Researcher: The target is a cupin type-2 domain-containing protein from Mycobacterium, and the binder is a nanobody.

Target sequence: MEAGMPDQELAQYGGGVAAIDVVMETPDLRVSRFTLAPHGVLPWHLHSQIVDYFVGITGNVEVETRDPVERIELAPGVEFRVRPGRPHVVRNNGAELATYLIVQGVGAYDRIPAPPTDEV

Starting nanobody: QVQLVESGGGSVQPGGSLRLSCVVSGYSISYFLFGWFRQVPGKGLEWVSGILGSDGSTYYADSVKGRFTISQDNAKNTVYLQMNSLKPEDTAMYYCAATGLYDDEELWGNYWGKGTQVTVSS

Here is the predicted structure of the unmutated complex.
């Protein structure tokens, strides 16, 4: 069974993500636990079809969005939803590992880079 | 383009030491958060250590605290991982990874080396 390839997926995030543990997955939905390294960043991106639904577990992870701009701290137990098409970045601004649960779905997964631009 | 090349892996007996190097080309290391990761065959990647290239602040996984030291040499544009008191459990492929610290189009993205093997066995 080819149960995900964590090393390939972690390569998408550089040194900012310390671990991804897939809790469960169907063809159109995935539940994962992400662990961000201190000062780790998941760079700006969006999804064309799916929702990112976040739940904080440990530490304080910040989710920042555009369209509209929001900044949410995912303290333990805090929930936040990012709708399809909405650019967002995920940051661990702290000096310790931080974890959150993420539900991604329902629909076909993609990850589309959405880097910041000079235009505002 | 940013490139990372690891070196310094090898075979060593338990209790031994190795120093891994991650040579960075394309940009100064001061612009990145670096991480060392390792992977044991059949298991997922494990974060080992990190360093902020901008100010040299260091971070360690509990499993390596006191044994491993991450450092940087700005003149050589290189990040190091000094691994002391090595155990068989440290056997893994070790990867250097970098994330840009600034929202700059030239630095946007995440970068990985191809890895260097460390083997600790009797």
């Amino acid at each position: 069974m080819e149960a995900g390839m964590p090393d390939q997926e972690l390569a998408q995030y550089g040194g900012g993500v310390a671990a991804i543990d897939v809790v469960m997955e169907t063809p159109d939905l995935r539940v994962s636990r992400f662990t961000l390294a201190p000062h780790g960043v998941l760079p700006w991106h969006l999804h064309s079809q799916i929702v990112d639904y976040f739940v904080g577990i440990t530490g304080n992870v910040e989710v920042e969005t555009r369209d509209p701009v929001e900044r949410i701290e995912l303290a333990p137990g805090v929930e936040f939803r990012v709708r399809p098409g909405r650019p967002h970045v995920v940051r661990n601004n702290g000096a310790e590992l931080a974890t959150y649960l993420i539900v991604q779905g329902v629909g076909a997964y993609d990850r589309i880079p959405a880097p910041p631009t000079d235009e505002v | 383009q940013v490139q990372l090349v690891e070196s310094g892996g090898g075979s060593v007996q338990p209790g031994g030491s190795l120093r891994l190097s991650c040579v960075v080309s394309g940009y100064s290391i001061s612009y990145f958060l670096f991480g060392w990761f390792r992977q044991v065959p059949g298991k997922g990647l494990e974060w080992v250590s990190g360093i902020l290239g901008s100010d040299g602040s260091t971070y360690y996984a509990d499993s390596v605290k006191g044994r491993f030291t991450i450092s940087q040499d700005n003149a050589k544009n290189t990040v190091y991982l000094q691994m002391n008191s090595l155990k068989p459990e440290d056997t893994a492929m070790y990867y250097c990874a970098a994330t840009g610290l600034y929202d700059d189009e030239e630095l946007w993205g995440n970068y990985w080396g191809k890895g260097t093997q460390v083997t600790v066995s009797s």

Where does the nanobody sit?

Modeller: It covers a target helix ending at Tyr13, the glycine-rich loop after it, a patch around Pro38 and His39, and a proline-rich stretch near Pro116. Numbering runs sequentially along each chain, without an antibody scheme. All structures and binding changes here are computed predictions, with no measurement to confirm them.

Researcher: With the starting nanobody as the parent sequence, what does serine in place of Asp103 in CDR3 do?

Modeller: The predicted effect is neutral. Serine rests against the target's Pro116 just as aspartate does, which suggests that this contact needs no negative charge. The binder's Phe37 loses touch with target Val17, and the edit is not kept.

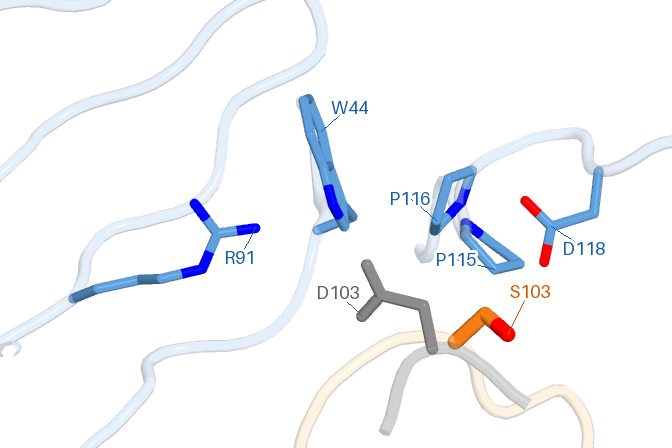
Serine (orange) in place of Asp103 (gray), with target Trp44, Arg91, Pro115 and Pro116 in blue. Throughout, dashed lines are the polar contacts of just the one model drawn; the text goes by what most predictions agree on, which may be fewer bonds.

Researcher: What about aspartate in place of Leu33 in CDR1, with tyrosine in place of Asn110 in CDR3?

Modeller: The predicted effect is negative, and the mutant cannot be placed reliably. In the parent sequence, Leu33 grazes target Gly15 and His39, while Asn110 hydrogen-bonds to the backbone of target Gln12. A partly buried charge or an oversized ring could be responsible.

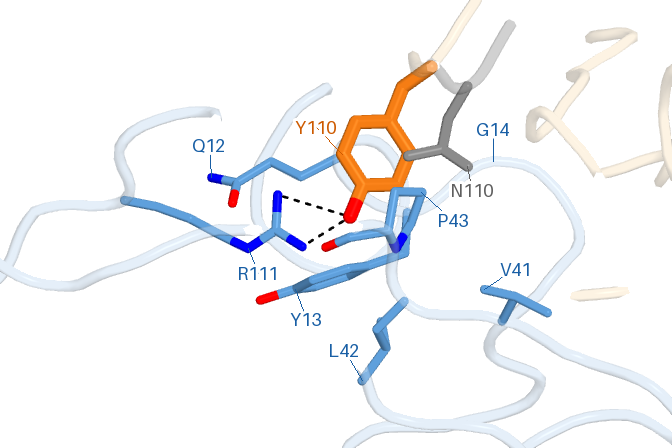
Tyrosine in place of Asn110, with target Gln12, Tyr13 and Gly14.

Researcher: And isoleucine in place of Tyr59 in CDR2?

Modeller: That edit has a negative predicted effect. Tyr59 lies against target Pro38, His39 and Ala95 and hydrogen-bonds to His39. The mutant has no dependable pose, but a branched side chain plausibly covers this patch less well than a flat ring.

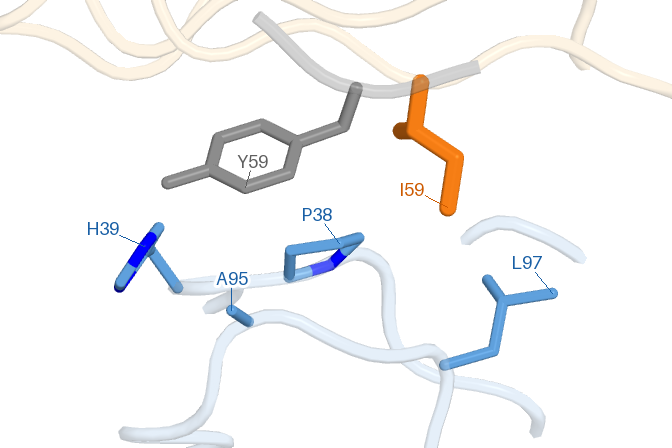
Isoleucine in place of Tyr59, with target Pro38, His39, Ala95 and Leu97.

Researcher: How does glutamate in place of Leu33 fare, with isoleucine in place of Leu52 in CDR2?

Modeller: The prediction is negative. Leu52 contacts target His39 and Leu33 lies at the edge of the same patch, so added charge or altered branching may disturb the fit. Without a trustworthy mutant structure, that remains an inference.

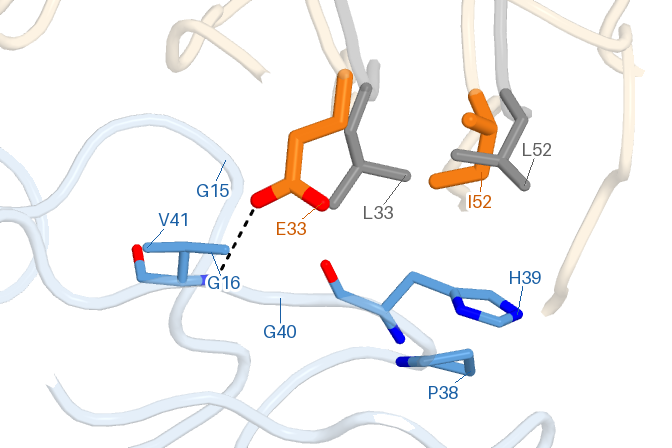
Glutamate in place of Leu33 and isoleucine in place of Leu52, with target Gly15, Gly16 and His39.

Researcher: What happens with glutamate in place of Asn110?

Modeller: Predicted binding is essentially unchanged, so the parent sequence stays. Glutamate still lies along target Gln12 to Gly14, but trades the backbone hydrogen bond for a salt bridge to target Arg111. The gain may offset the losses, which include binder Phe37's contact with target Val17.

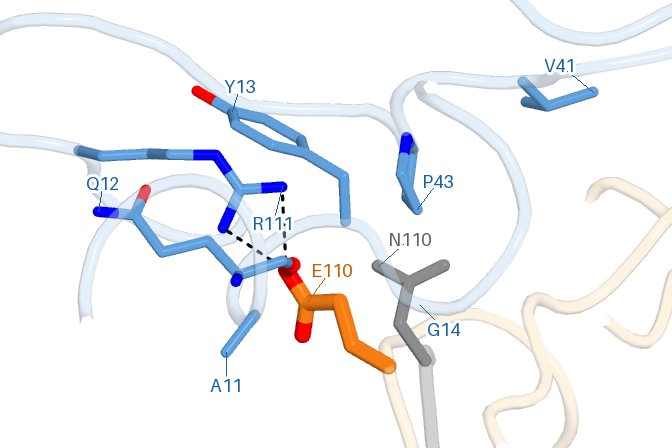
Glutamate in place of Asn110, with target Gln12, Tyr13, Gly14 and Arg111.

Researcher: What about phenylalanine in place of Tyr59, with tryptophan in place of Glu105 in CDR3?

Modeller: The predicted effect is positive, and this mutant becomes the parent sequence. Phenylalanine loses the hydrogen bond but still covers target Pro38, His39 and Ala95. Where Glu105 only brushes the target, tryptophan lies against its Ala114, Pro115 and Pro116, while binder Trp108 gives up Pro115. Aromatic rings pack well on prolines, so tryptophan may supply the gain, though neither edit is tested alone.

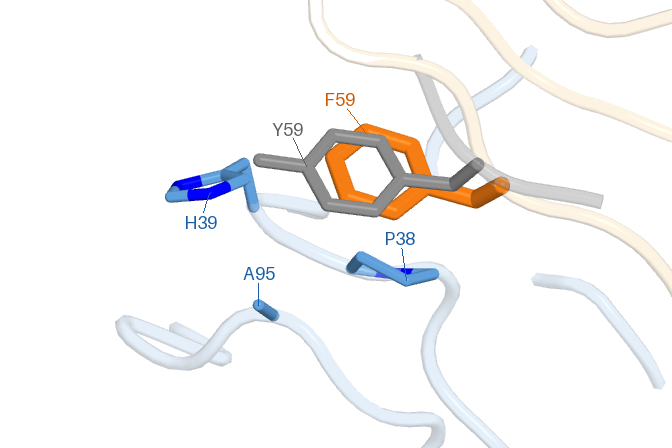
Phenylalanine in place of Tyr59, with target Pro38, His39 and Ala95.

Researcher: And tyrosine in place of Gly100 in CDR3?

Modeller: Its predicted effect is positive, and it joins the parent sequence. Neither residue touches the target consistently, but the neighbouring binder Thr99 gains hydrogen bonds to the backbone of target Tyr13 and Gly16. Replacing a flexible glycine may settle the loop into a more suitable shape.

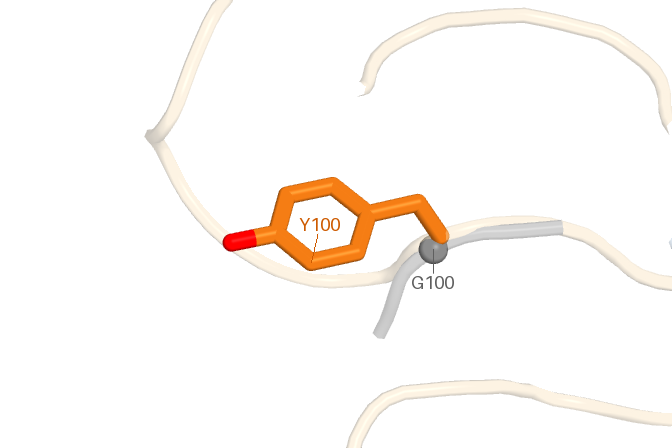
Tyrosine in place of Gly100, with no target residue near enough to draw.

Researcher: What comes of isoleucine in place of Leu33, plus threonine in place of Leu101 and leucine in place of Asn110 in CDR3?

Modeller: A strongly negative predicted effect, with no reliable pose. In the parent sequence, Leu33 contacts target His39, Leu101 grazes it, and Asn110 hydrogen-bonds to the backbone of target Gln12 and Gly14. A leucine side chain cannot make those bonds, which may explain part of the drop.

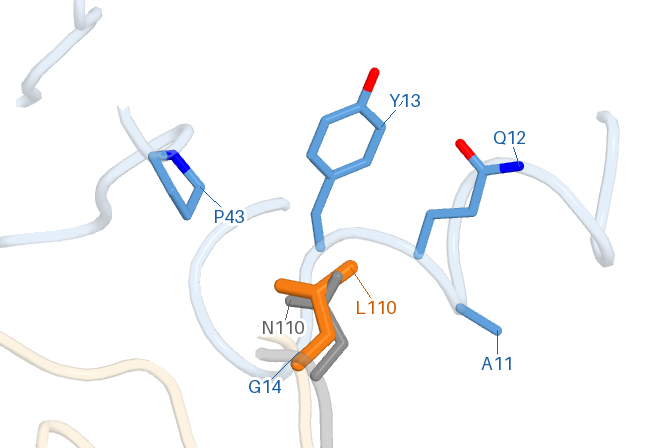
Leucine in place of Asn110, with target Gln12, Tyr13 and Gly14.

Researcher: How about proline in place of Trp108 and aspartate in place of Gly109, both in CDR3?

Modeller: The pair is predicted to be neutral and is not carried forward. Position 108 loses target Val41, Pro43 and Pro116, but Asp109 picks up Pro43 and binder Trp105 adds target Pro113. The neighbours appear to compensate for the missing ring.

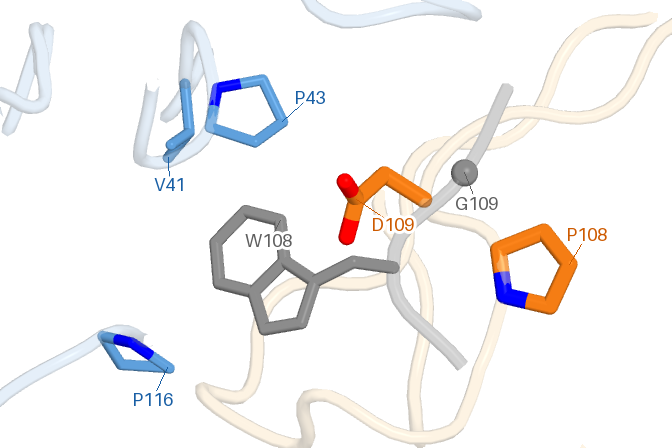
Proline in place of Trp108 and aspartate in place of Gly109, with target Val41, Pro43 and Pro116.

Researcher: And isoleucine in place of Leu33 with tryptophan in place of Leu52?

Modeller: The predicted effect is large and negative. Both leucines rest against target His39, and the mutant finds no convincing placement. Tryptophan's bulk or isoleucine's branch near the backbone may crowd that patch.

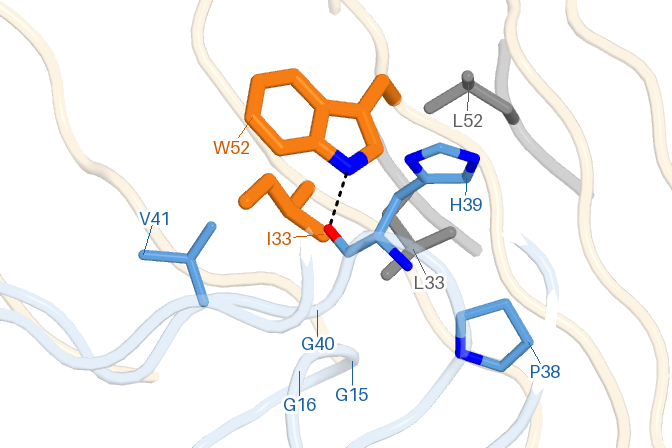
Isoleucine in place of Leu33 and tryptophan in place of Leu52, with target Pro38, His39 and Gly40.

Researcher: What about tyrosine in place of Ala97 in CDR3, with histidine in place of Asn110?

Modeller: This mutant is strongly negative in the prediction. Position 97 shifts from target Gly14 to Gly15. Histidine keeps asparagine's backbone hydrogen bonds, adds one to target Tyr13 and reaches target Pro43, while binder Thr99 loses its bond to Tyr13. These contacts do not explain so large a drop, though bigger residues may strain the fit against the glycine loop.

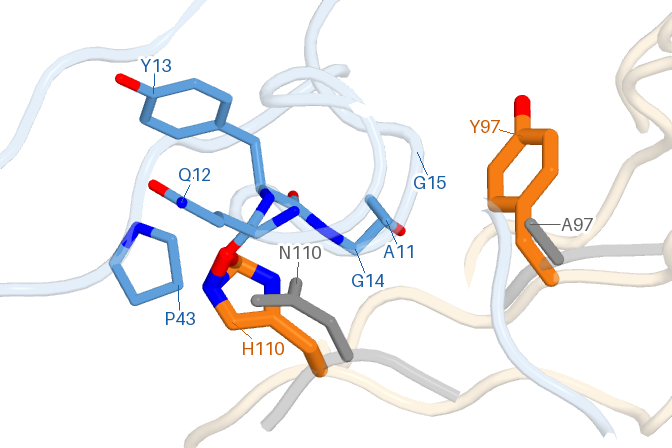
Histidine in place of Asn110 and tyrosine in place of Ala97, with target Ala11 to Gly15 and Pro43.

Researcher: What follows from alanine in place of Gly53 in CDR2, with glutamate in place of Asp104 and aspartate in place of Gly109 in CDR3?

Modeller: The predicted effect is positive, and all three enter the parent sequence. Asp104 has no lasting contact, whereas glutamate lies against target Val41 and Arg91, forms a salt bridge with Arg91 and makes a backbone-to-backbone hydrogen bond with target Trp44. Its extra methylene plausibly supplies the reach. Positions 53 and 109 make no steady contact but could still contribute, and binder Tyr95 loses target Pro6.

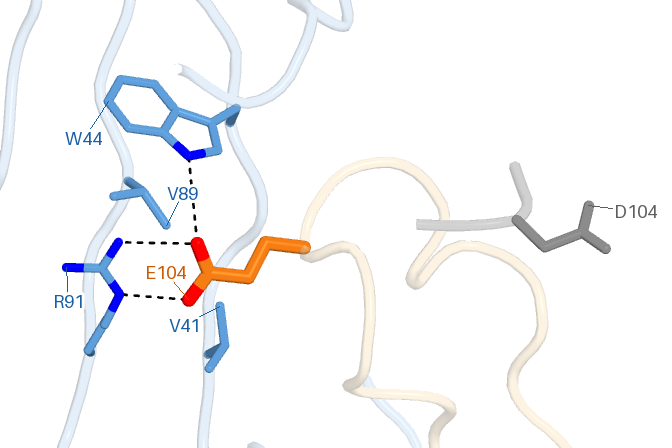
Glutamate in place of Asp104, with the old binder overlaid on the new pose and target Val41, Trp44 and Arg91.

Researcher: And arginine in place of Tyr31 in CDR1, with proline in place of Trp108?

Modeller: Together they have a negative predicted effect. Position 31 has no regular contact either way, and position 108 swaps a faint touch on target Gln12 for one on Pro43. Binder Leu107 and Trp112 gain contacts with target Tyr13 and Met1 respectively, so the contacts leave the loss unexplained.

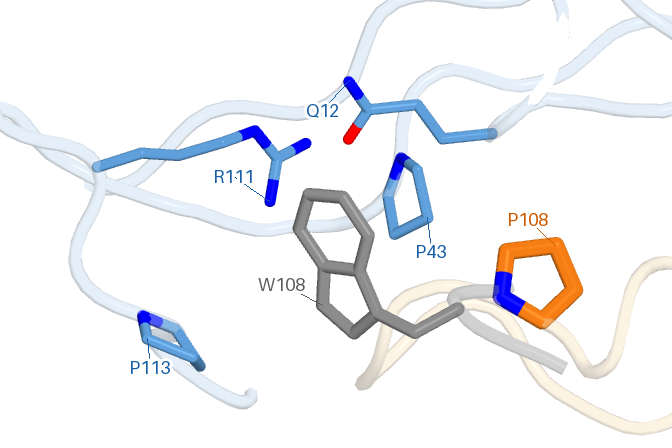
Proline in place of Trp108, with target Gln12, Pro43, Arg111 and Pro113.

Researcher: What if proline in place of Trp108 comes with threonine in place of Ser28 in CDR1 and alanine in place of Tyr102 in CDR3?

Modeller: The prediction comes out negative. Positions 28 and 102 stay off the target, position 108 loses its slight touch on target Gln12, and binder Leu45 gains target Asp7. None of this offers a clear cause.

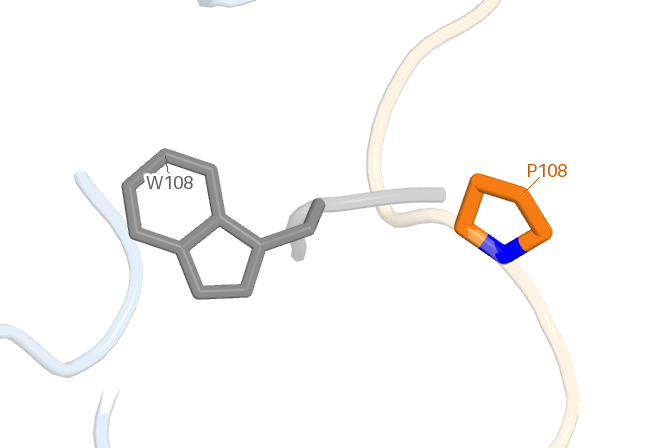
Proline in place of Trp108, with the old binder overlaid on the new pose and no target residue close enough to draw.

Researcher: How do aspartate in place of Glu104 and leucine in place of Trp105 fare?

Modeller: Their predicted effect is negative. Aspartate loses all of glutamate's contacts, including the salt bridge to target Arg91. Leucine retains target Pro115 but not Ala114 or Pro116. Both side chains seem too small for their sites, although their shares cannot be separated.

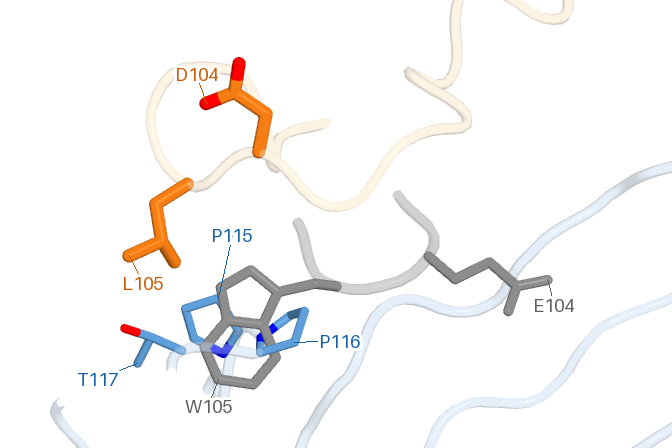
Leucine in place of Trp105 and aspartate in place of Glu104, with the old binder overlaid on the new pose and target Pro115, Pro116 and Thr117.

Researcher: What about alanine in place of Tyr102 alone?

Modeller: The predicted effect is neutral, and the parent sequence stands. Neither side chain engages the target, although binder Leu45, Tyr95 and Trp108 gain contacts. The ring looks dispensable, so its removal alone probably does not explain the earlier triple mutant.

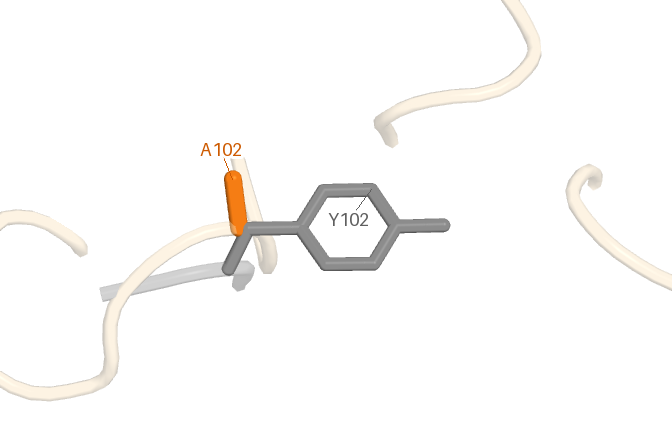
Alanine in place of Tyr102, with no target residue near enough to show.

Researcher: And glycine in place of Thr58 in CDR2, with proline in place of Trp108?

Modeller: The predicted effect is positive, and both edits are kept. Position 58 has no stable contact before or after, and proline gives up a marginal one with target Gln12, so contacts do not account for the gain. Altered backbone flexibility might. Since this proline also appears in neutral and negative mutants, it cannot take the credit by itself.

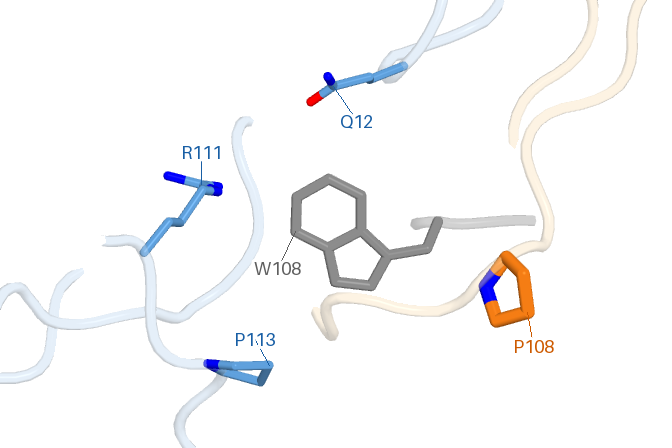
Proline in place of Trp108, with target Gln12, Arg111 and Pro113.

Researcher: What about tyrosine in place of Leu33, glutamine in place of Ala97 and leucine in place of Glu104?

Modeller: The predicted effect is strongly negative, and the mutant's pose is uncertain. Leu33 fits against target Gly15 and His39, and Ala97 against target Gly14, where larger residues may lack room. Leucine at 104 also cannot form the salt bridge to target Arg91.

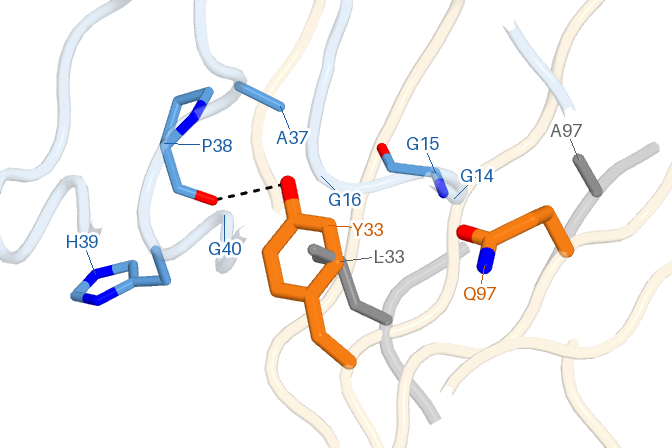
Tyrosine in place of Leu33 and glutamine in place of Ala97, with target Gly14, Gly15 and His39.

Researcher: Which design is best overall?

Modeller: The one carrying Ala53, Gly58, Phe59, Tyr100, Glu104, Trp105, Pro108 and Asp109. Its predicted binding is far better than the starting nanobody's, with moderate confidence in the modelled interface.

Final sequence: QVQLVESGGGSVQPGGSLRLSCVVSGYSISYFLFGWFRQVPGKGLEWVSGILASDGSGFYADSVKGRFTISQDNAKNTVYLQMNSLKPEDTAMYYCAATYLYDEWELPDNYWGKGTQVTVSS

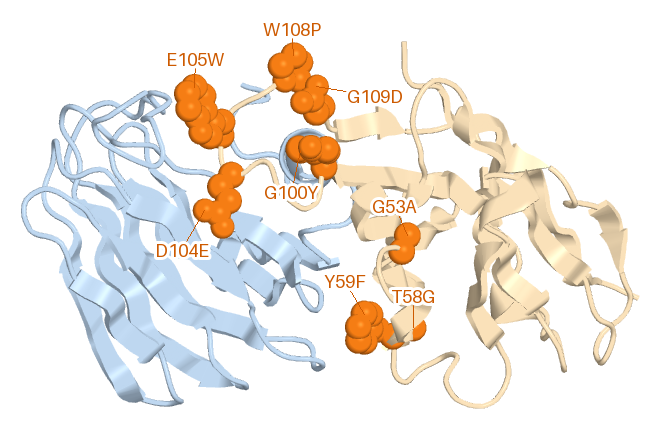
The final complex, with the target pale blue, the binder pale orange and side chains that differ from the start as orange spheres.

Researcher: What does this target want from a binder?

Modeller: The predictions favor aromatic rings against its prolines: one at binder position 59 for target Pro38 and His39, apparently with no need for a hydroxyl, and tryptophan at 105 for target Pro115 and Pro116. They also favor glutamate at 104, long enough to reach target Arg91, and tyrosine over glycine at 100, perhaps for loop shape. Asparagine at 110 bonds to the target's backbone, though glutamate is tolerated.

The unedited framework carries contacts too. Binder Phe37, Gln39, Leu45 and Trp112 meet the target helix, while Trp47 covers target Ala18, Ala37, Pro38 and Leu97.

Near the target's glycine loop and His39, the predictions favor keeping the binder's leucines at 33 and 52 and its small alanine at 97. They argue against isoleucine at 59 and against rings or leucine at 110. The warnings for positions 33, 52, 97 and 110 rest on combined edits, so the blame on each is less certain.